# Interface mutations in a minibinder designed against a Chryseobacterium ABC transporter permease

The target was an ABC transporter permease from Chryseobacterium, possibly a single domain of that protein. Its binding site combined strand residues, a neighboring helix and several loops. The binder was a helical protein of 71 residues.

Target sequence: MELKEDNIINIHHFLPHREPMLMADYILELTPENVITSFVITSDNIFVQNDQFVEAGLIEHSAQTSSSILGQSFFANPESNTKVIGFITNIKKIEIFGLPKVGDKIISKASLISQYENICNIFCETFLGEQLLIRTEISLFIQELKS

Starting binder sequence: GPLREAMRELLNVFARAIIEFNKKGDDELYSVAIEFYNQARQLALQDFTKDSIEELHEEFKKAMKAAEENQ

Structure prediction before any mutation:
Amino acid sequence: MELKEDNIINIHHFLPHREPMLMADYILELTPENVITSFVITSDNIFVQNDQFVEAGLIEHSAQTSSSILGQSFFANPESNTKVIGFITNIKKIEIFGLPKVGDKIISKASLISQYENICNIFCETFLGEQLLIRTEISLFIQELKS
Amino acid sequence: GPLREAMRELLNVFARAIIEFNKKGDDELYSVAIEFYNQARQLALQDFTKDSIEELHEEFKKAMKAAEENQ
């Protein structure tokens, strides 16, 4: 699935997170191994301090972006009303190069590195325009949430 | 509110520890910081309390002290 306006998906369809802990807005691209998300930093966001989105916010945004790769197989299953959550088992690398401010729109690109059963390793980078803000390598345990 | 602010502060304390120990190349302390950030993140998805925040912070301090003594 490529980046087109008619393919934009609200991320809350893939994740169980809700306000105030929802740290991503839309999925702009979704393939079996890749996802691109967008997020606008608002003044009422829990991780905003002095108009700046703090380090923990970028880390949580990265984790939620990475987790959204996992939900696509369940989203495509018409017989299931199951949501998927990725529990963080490890964050292997975190490199932060800058923090966005209120009003900024950040774009994150996550790639599936490997998957063994319910454990996934995912590489994620977040950008403000061309500026790299954070790079992560996250290990997730995938669990079904049944209603 | 004050409870959400306490959770934000806890999460950011652990996140900044990850960044610091990554820069210093201190692999054991880095590992502890990542583990505790992961625990705080999971706690934040639940009905957390001031007591649960304080308990996790105290466990972090103990784990950091133990890791420093092994260096």

Binder helix 1 initially ran from the target's loop residues Pro20, Ile46 and Phe47, past Ala56, to Ile94 and Ile96. Helix 2 lay against target Ile91, Ile88, Ile59, Glu60, Met21 and His17, among others.

All structures and binding effects described here were computational predictions, not measurements. Each variant was built from and compared with the baseline, the best design up to that point. Mutations always refer to the binder.

## 1. Ala15 to Lys

For this binder, Ala15 to Lys was predicted to hinder binding severely. The alanine in helix 1 had rested against target Ala56, and the variant could not be placed reliably. Such a close approach probably left too little room for a long, charged side chain.

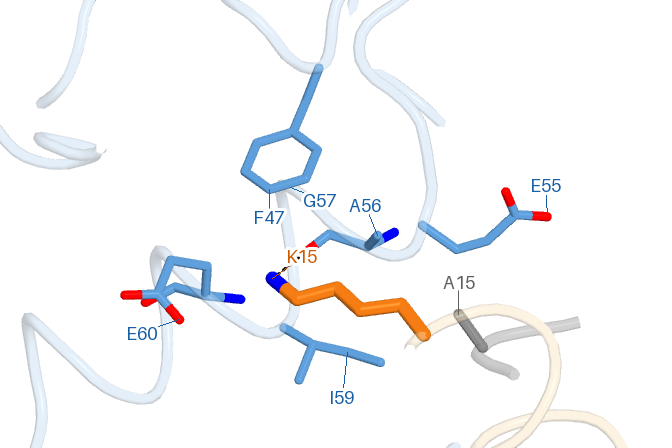
Ala15 to Lys near target Glu55, Ala56 and Ile59, with the old side chain gray, the new one orange and target residues blue. The close-ups each come from a single predicted structure, whose polar contacts are dashed; the description keeps to bonds found in a majority of the models.

## 2. Ile18 to Trp

Swapping Ile18 to Trp gave a much weaker predicted binder. This helix 1 isoleucine had made a hydrophobic contact with target Ile94, whereas the variant had no dependable binding geometry. Tryptophan is also hydrophobic, so its bulk and shape were the likelier problem.

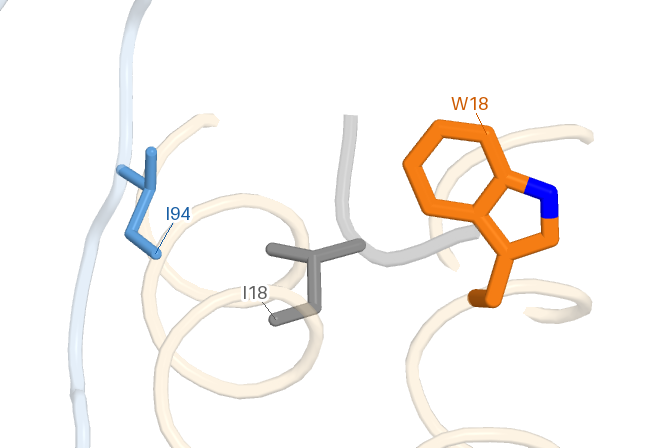
Ile18 to Trp, laid onto the earlier design's pose, with target Ile94.

## 3. Ala15 to Glu, Arg16 to Ser and Ile19 to Met

With Ala15 to Glu, Arg16 to Ser and Ile19 to Met, predicted binding weakened. In helix 1, Ala15 had met target Ala56, Arg16 had grazed Glu55, and Ile19 had lain against Glu55 and Ile96. The variant's placement was uncertain. Adding an acid while removing a base near target Glu55 may have been unfavorable, but the individual effects could not be separated.

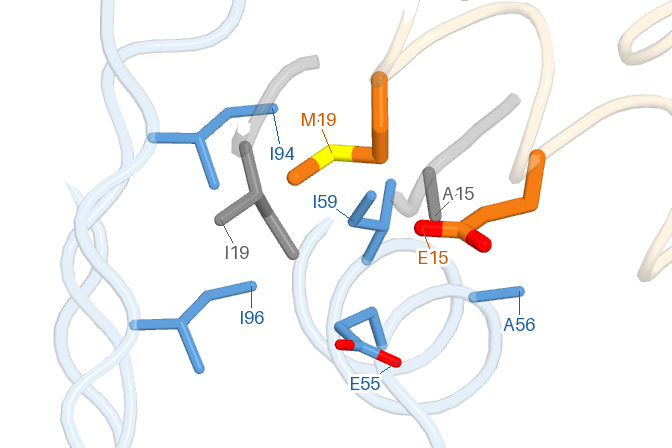
Ala15 to Glu and Ile19 to Met, with target Glu55, Ala56 and Ile96.

## 4. Leu45 to His

Leu45 to His was predicted to be binding-neutral. Both side chains reached from helix 2 to target His17, suggesting that this contact did not require an aliphatic residue. Leucine was retained.

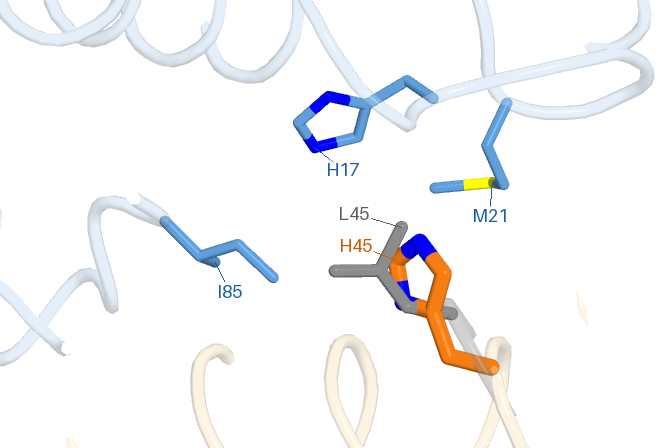
Leu45 to His, with target His17, Met21 and Ile85.

## 5. Arg8 to Tyr

Swapping Arg8 to Tyr left predicted binding much like the baseline's. The helix 1 arginine had touched target Ile46 and Phe47 and hydrogen-bonded to the Ile46 backbone. Tyrosine kept only the packing against Ile46, so the other interactions appeared dispensable or were offset by the ring. The mutation was not kept.

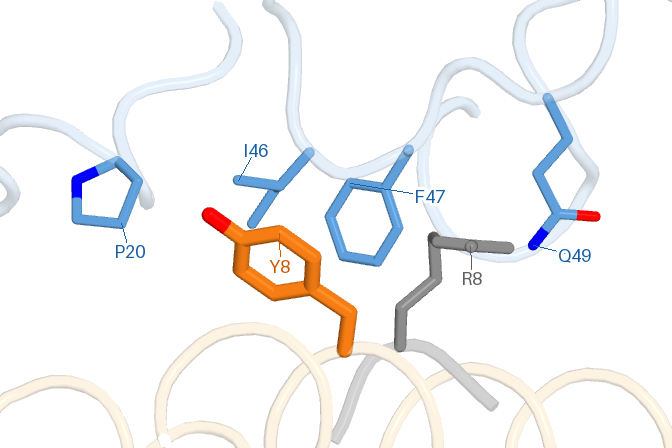
Arg8 to Tyr, with target Ile46 and Phe47.

## 6. Leu11 to Glu, Asn22 to Ala and Tyr37 to Gln

With Leu11 to Glu, Asn22 to Ala and Tyr37 to Gln, predicted binding weakened sharply. Leu11 had covered target Phe47, Asn22 had brushed Ile94, and Tyr37 had leaned on Ile59 from helix 2. No reliable complex emerged. Presenting charged or polar groups to hydrophobic partners was a plausible cause, although no single mutation could be blamed.

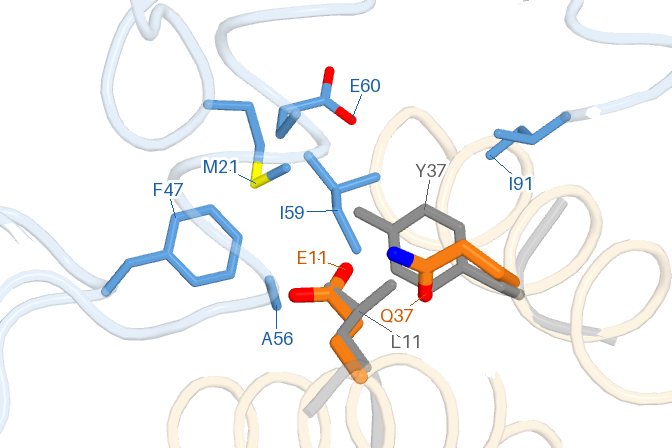
Tyr37 to Gln and Leu11 to Glu, laid onto the earlier design's pose, with target Phe47 and Ile59.

## 7. His57 to Arg

For this binder, His57 to Arg was predicted to help binding. Neither side chain at this helix 3 position touched the target consistently, so the contacts did not explain the gain. The variant became the baseline.

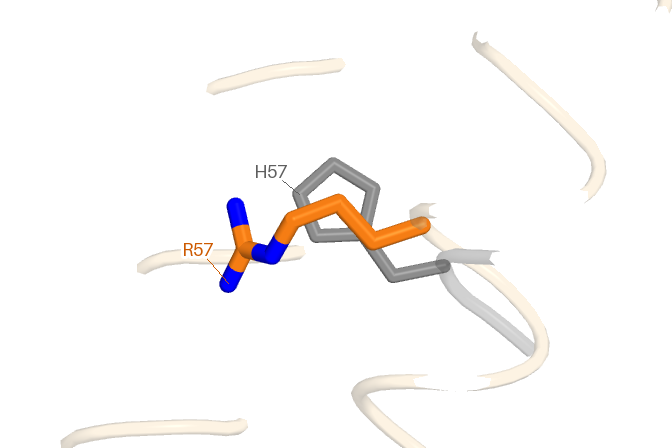
His57 to Arg, with no target residue close enough to be drawn.

## 8. Asn12 to Gln

Swapping Asn12 to Gln produced a stronger predicted binder. Asparagine in helix 1 had only skimmed target Val54 and Ala56. Glutamine settled against Val54 and hydrogen-bonded to Glu55 and the Ala56 backbone. Its extra methylene may have helped the amide reach these partners in this background, and the mutation was carried forward.

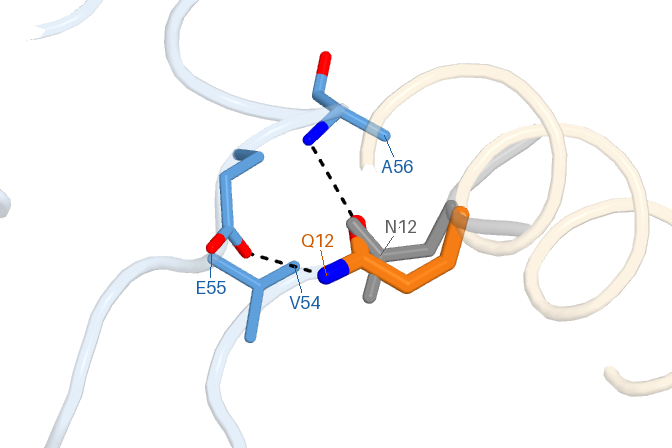
Asn12 to Gln, with target Val54, Glu55 and Ala56.

## 9. Tyr37 to Phe

With Tyr37 to Phe, predicted binding improved. In the baseline, tyrosine contacted target Ile59 and hydrogen-bonded to the Ala56 backbone. Phenylalanine gave up that bond but nestled among Ala56, Ile59 and Ile88, while binder Tyr30 and Ile34 gained contacts with target Ile91 and Asn90, respectively. Removing the hydroxyl apparently let the ring sit better in this nonpolar patch. Phe37 joined the baseline.

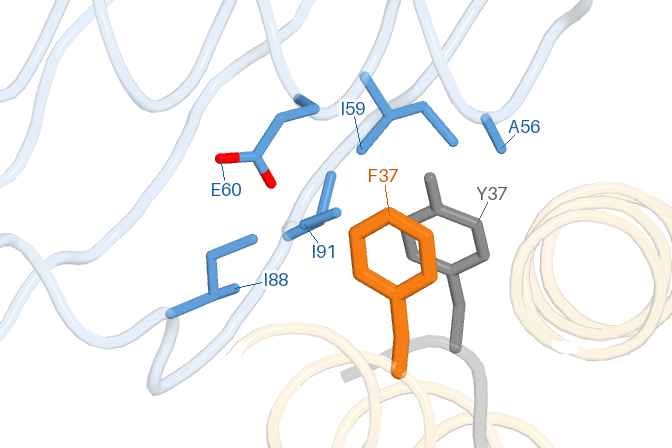
Tyr37 to Phe, with target Ala56, Ile59 and Ile88.

## 10. Asn22 to Asp, Tyr30 to Lys and Ile34 to Val

Together, Asn22 to Asp, Tyr30 to Lys and Ile34 to Val were predicted to help binding. Asp22 preserved the asparagine's packing and backbone hydrogen bond with target Ile94 and added a salt bridge to Lys93. In helix 2, Lys30 lost the tyrosine's packing against target Ile91 but hydrogen-bonded to the backbones of both Ile91 and Lys92. Val34 still touched Ile91 and exchanged Asn90 for Ile88.

Binder Ile18 and Ile19 also gained contacts with target Ile91 and Ile94, respectively. A better polar and steric match along this strand may have accounted for the improvement, but no mutation was tested alone. All three entered the baseline.

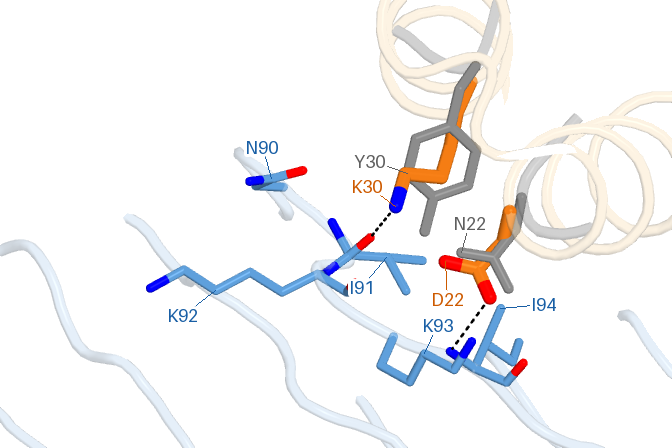
Asn22 to Asp and Tyr30 to Lys, with target Ile91, Lys92, Lys93 and Ile94.

## 11. Leu45 to Tyr

Swapping Leu45 to Tyr left predicted binding essentially unchanged. Tyrosine kept the contact with target His17, extended to Met21, Glu60 and Ile85, and hydrogen-bonded to Glu60. Meanwhile, binder Val34 moved from target Ile88 to Asn90. The added contacts brought no net advantage, perhaps because burying polar groups carries its own cost, and leucine stayed.

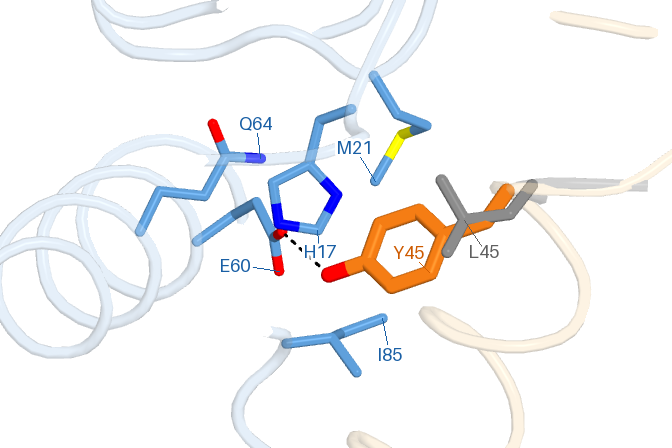
Leu45 to Tyr, with target His17, Met21, Glu60 and Ile85.

## 12. Ala44 to His

With Ala44 to His, predicted binding held steady. The helix 2 alanine had touched target Met21, but histidine found no lasting partner. Binder Leu45 also lost target His17, and Val34 again traded Ile88 for Asn90. This end of helix 2 thus seemed to contribute little, and the baseline was unchanged.

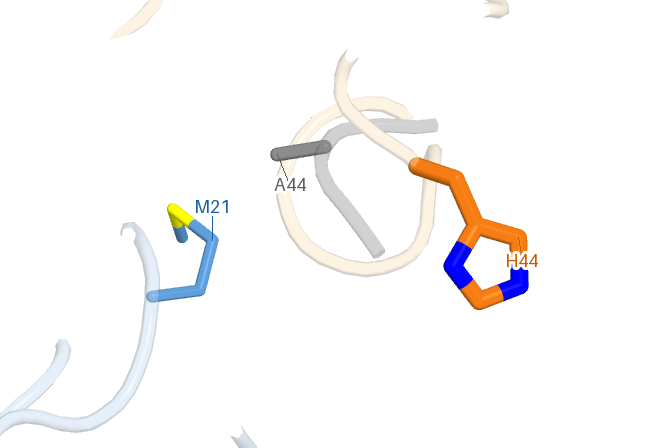
Ala44 to His, with target Met21.

## 13. Arg4 to Tyr

For this binder, Arg4 to Tyr was predicted to hinder binding greatly. Near the start of helix 1, arginine had formed a salt bridge with target Glu19 and lain against Pro20 and Ile46. Tyrosine made no persistent contact, and the binder shifted: its Met7 lost target Ile46, and its Arg8 lost Gln49 and Val54. A flexible, positive side chain probably suited these loops better than a rigid ring.

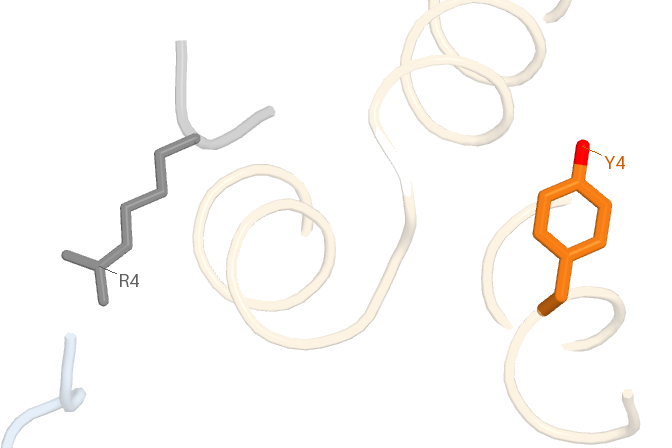
Arg4 to Tyr, with the old binder laid onto the new pose and no target residue close enough to be drawn.

## 14. Ala15 to Tyr

Swapping Ala15 to Tyr gave a weaker predicted binder. The ring reached target Glu55, Ile59 and Ile96 in place of Ala56. However, binder Ile19 lost Glu55 and Ile96, and Ile18 lost Ile91. Tyrosine appeared to displace its neighbors, consistent with the poor showing of the other large residues at this position.

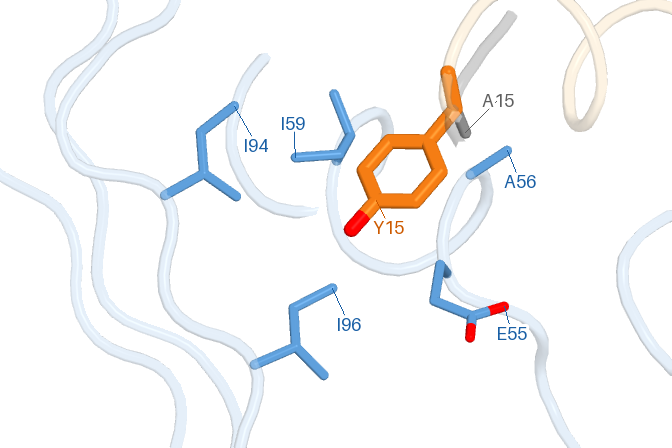
Ala15 to Tyr, with target Glu55, Ala56, Ile59 and Ile96.

## 15. Arg4 to Lys, Leu11 to Phe and Leu45 to Glu

With Arg4 to Lys, Leu11 to Phe and Leu45 to Glu, predicted binding stayed level. Lys4 kept target Ile46 but lost Pro20 and the Glu19 salt bridge. Phe11 retained Phe47 and added Met21, while Glu45 hydrogen-bonded to His17 and touched Met21. Binder Arg8 gained packing against target Val48. Gains and losses may have canceled, and none of the mutations was adopted.

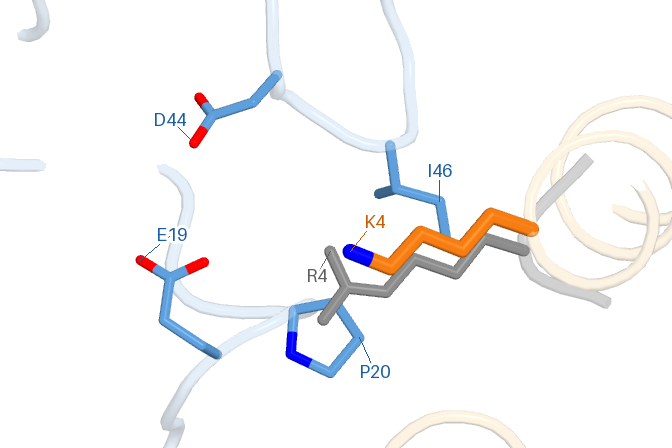
Arg4 to Lys, with target Glu19, Pro20 and Ile46.

## 16. Arg4 to Lys, Ile19 to Leu and Gln42 to Asn

The combination of Arg4 to Lys, Ile19 to Leu and Gln42 to Asn was predicted to be binding-neutral. Lys4 held target Pro20 and Ile46, again without the salt bridge, suggesting that this bond was not essential. Leu19 matched isoleucine's contacts with target Glu55, Ile94 and Ile96. In helix 2, Asn42 rested on target Phe87, which glutamine had only grazed in the baseline. These conservative changes were not carried forward.

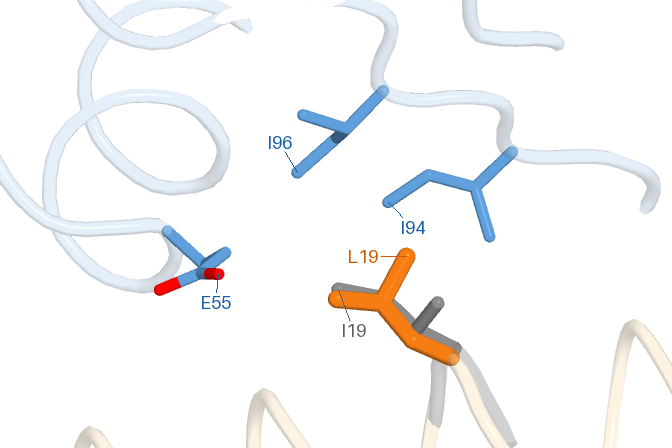
Ile19 to Leu, with target Glu55, Ile94 and Ile96.

## 17. Gln12 to Asn

Swapping Gln12 to Asn gave about the same predicted binding as the baseline. Asparagine now reproduced the contact with target Val54 and the hydrogen bonds to Glu55 and the Ala56 backbone, and also pressed against Ala56. Binder Arg16 gained a salt bridge to target Glu55, while Asp22 lost its bridge to Lys93, and Arg4 exchanged Pro20 for a backbone hydrogen bond with Asp44. Glutamine's earlier advantage therefore seemed to depend on the surrounding sequence. Gln12 was retained.

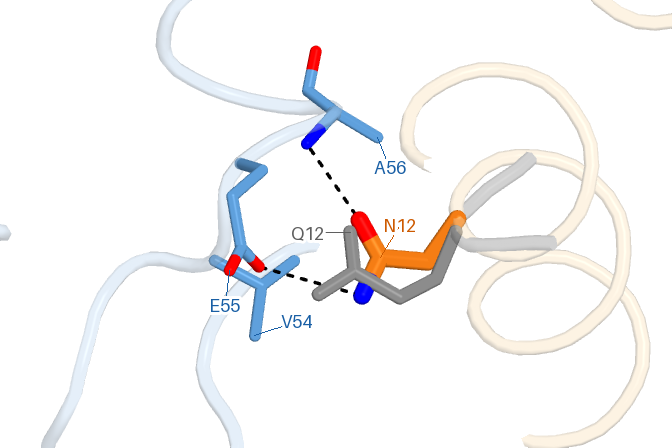
Gln12 to Asn, with target Val54, Glu55 and Ala56.

## Final design and target preferences

The best design was variant 10, which carried Asn12 to Gln, Asn22 to Asp, Tyr30 to Lys, Ile34 to Val, Tyr37 to Phe and His57 to Arg. It was predicted to bind far better than the starting design, with a confidently modelled interface.

Final binder sequence: GPLREAMRELLQVFARAIIEFDKKGDDELKSVAVEFFNQARQLALQDFTKDSIEELREEFKKAMKAAEENQ

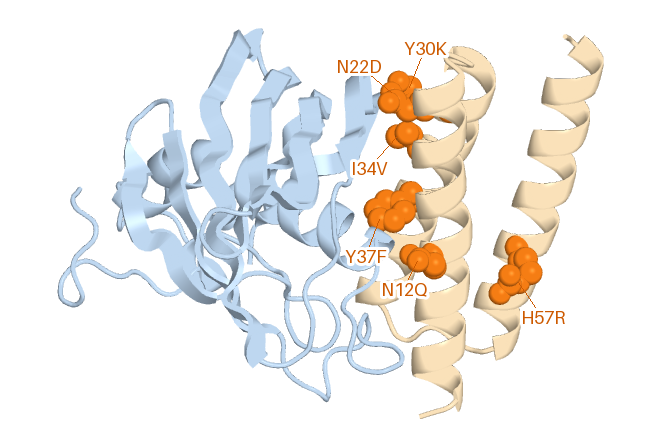
The final complex, with the target pale blue, the binder pale orange and side chains that differ from the start as orange spheres.

The predictions favored a closely fitted hydrophobic center: binder Phe37 among target Ala56, Ile59 and Ile88, a small Ala15 opposite Ala56, aliphatic residues at 18, 19 and 34 along the isoleucine-rich strands, and a nonpolar residue at 11 over Phe47.

Around that center, they favored a flexible, basic residue at binder position 4 and an amide at 12 near target Glu55 and Ala56. Asp22 and Lys30, beside target Ile91 to Ile94, were supported only as a group with Val34, and the preference for Arg57 remained unexplained. Binder Asn38 and Arg41 hydrogen-bonded to the target backbone, and Arg41 paired with Glu60, but neither was varied. Positions 8, 44 and 45 tolerated the replacements tried.

The predictions disfavored larger residues at 15, tryptophan at 18, tyrosine at 4, and the combination that put polar side chains at 11 and 37. Extra contacts alone did not ensure better predicted binding, particularly when they displaced existing ones.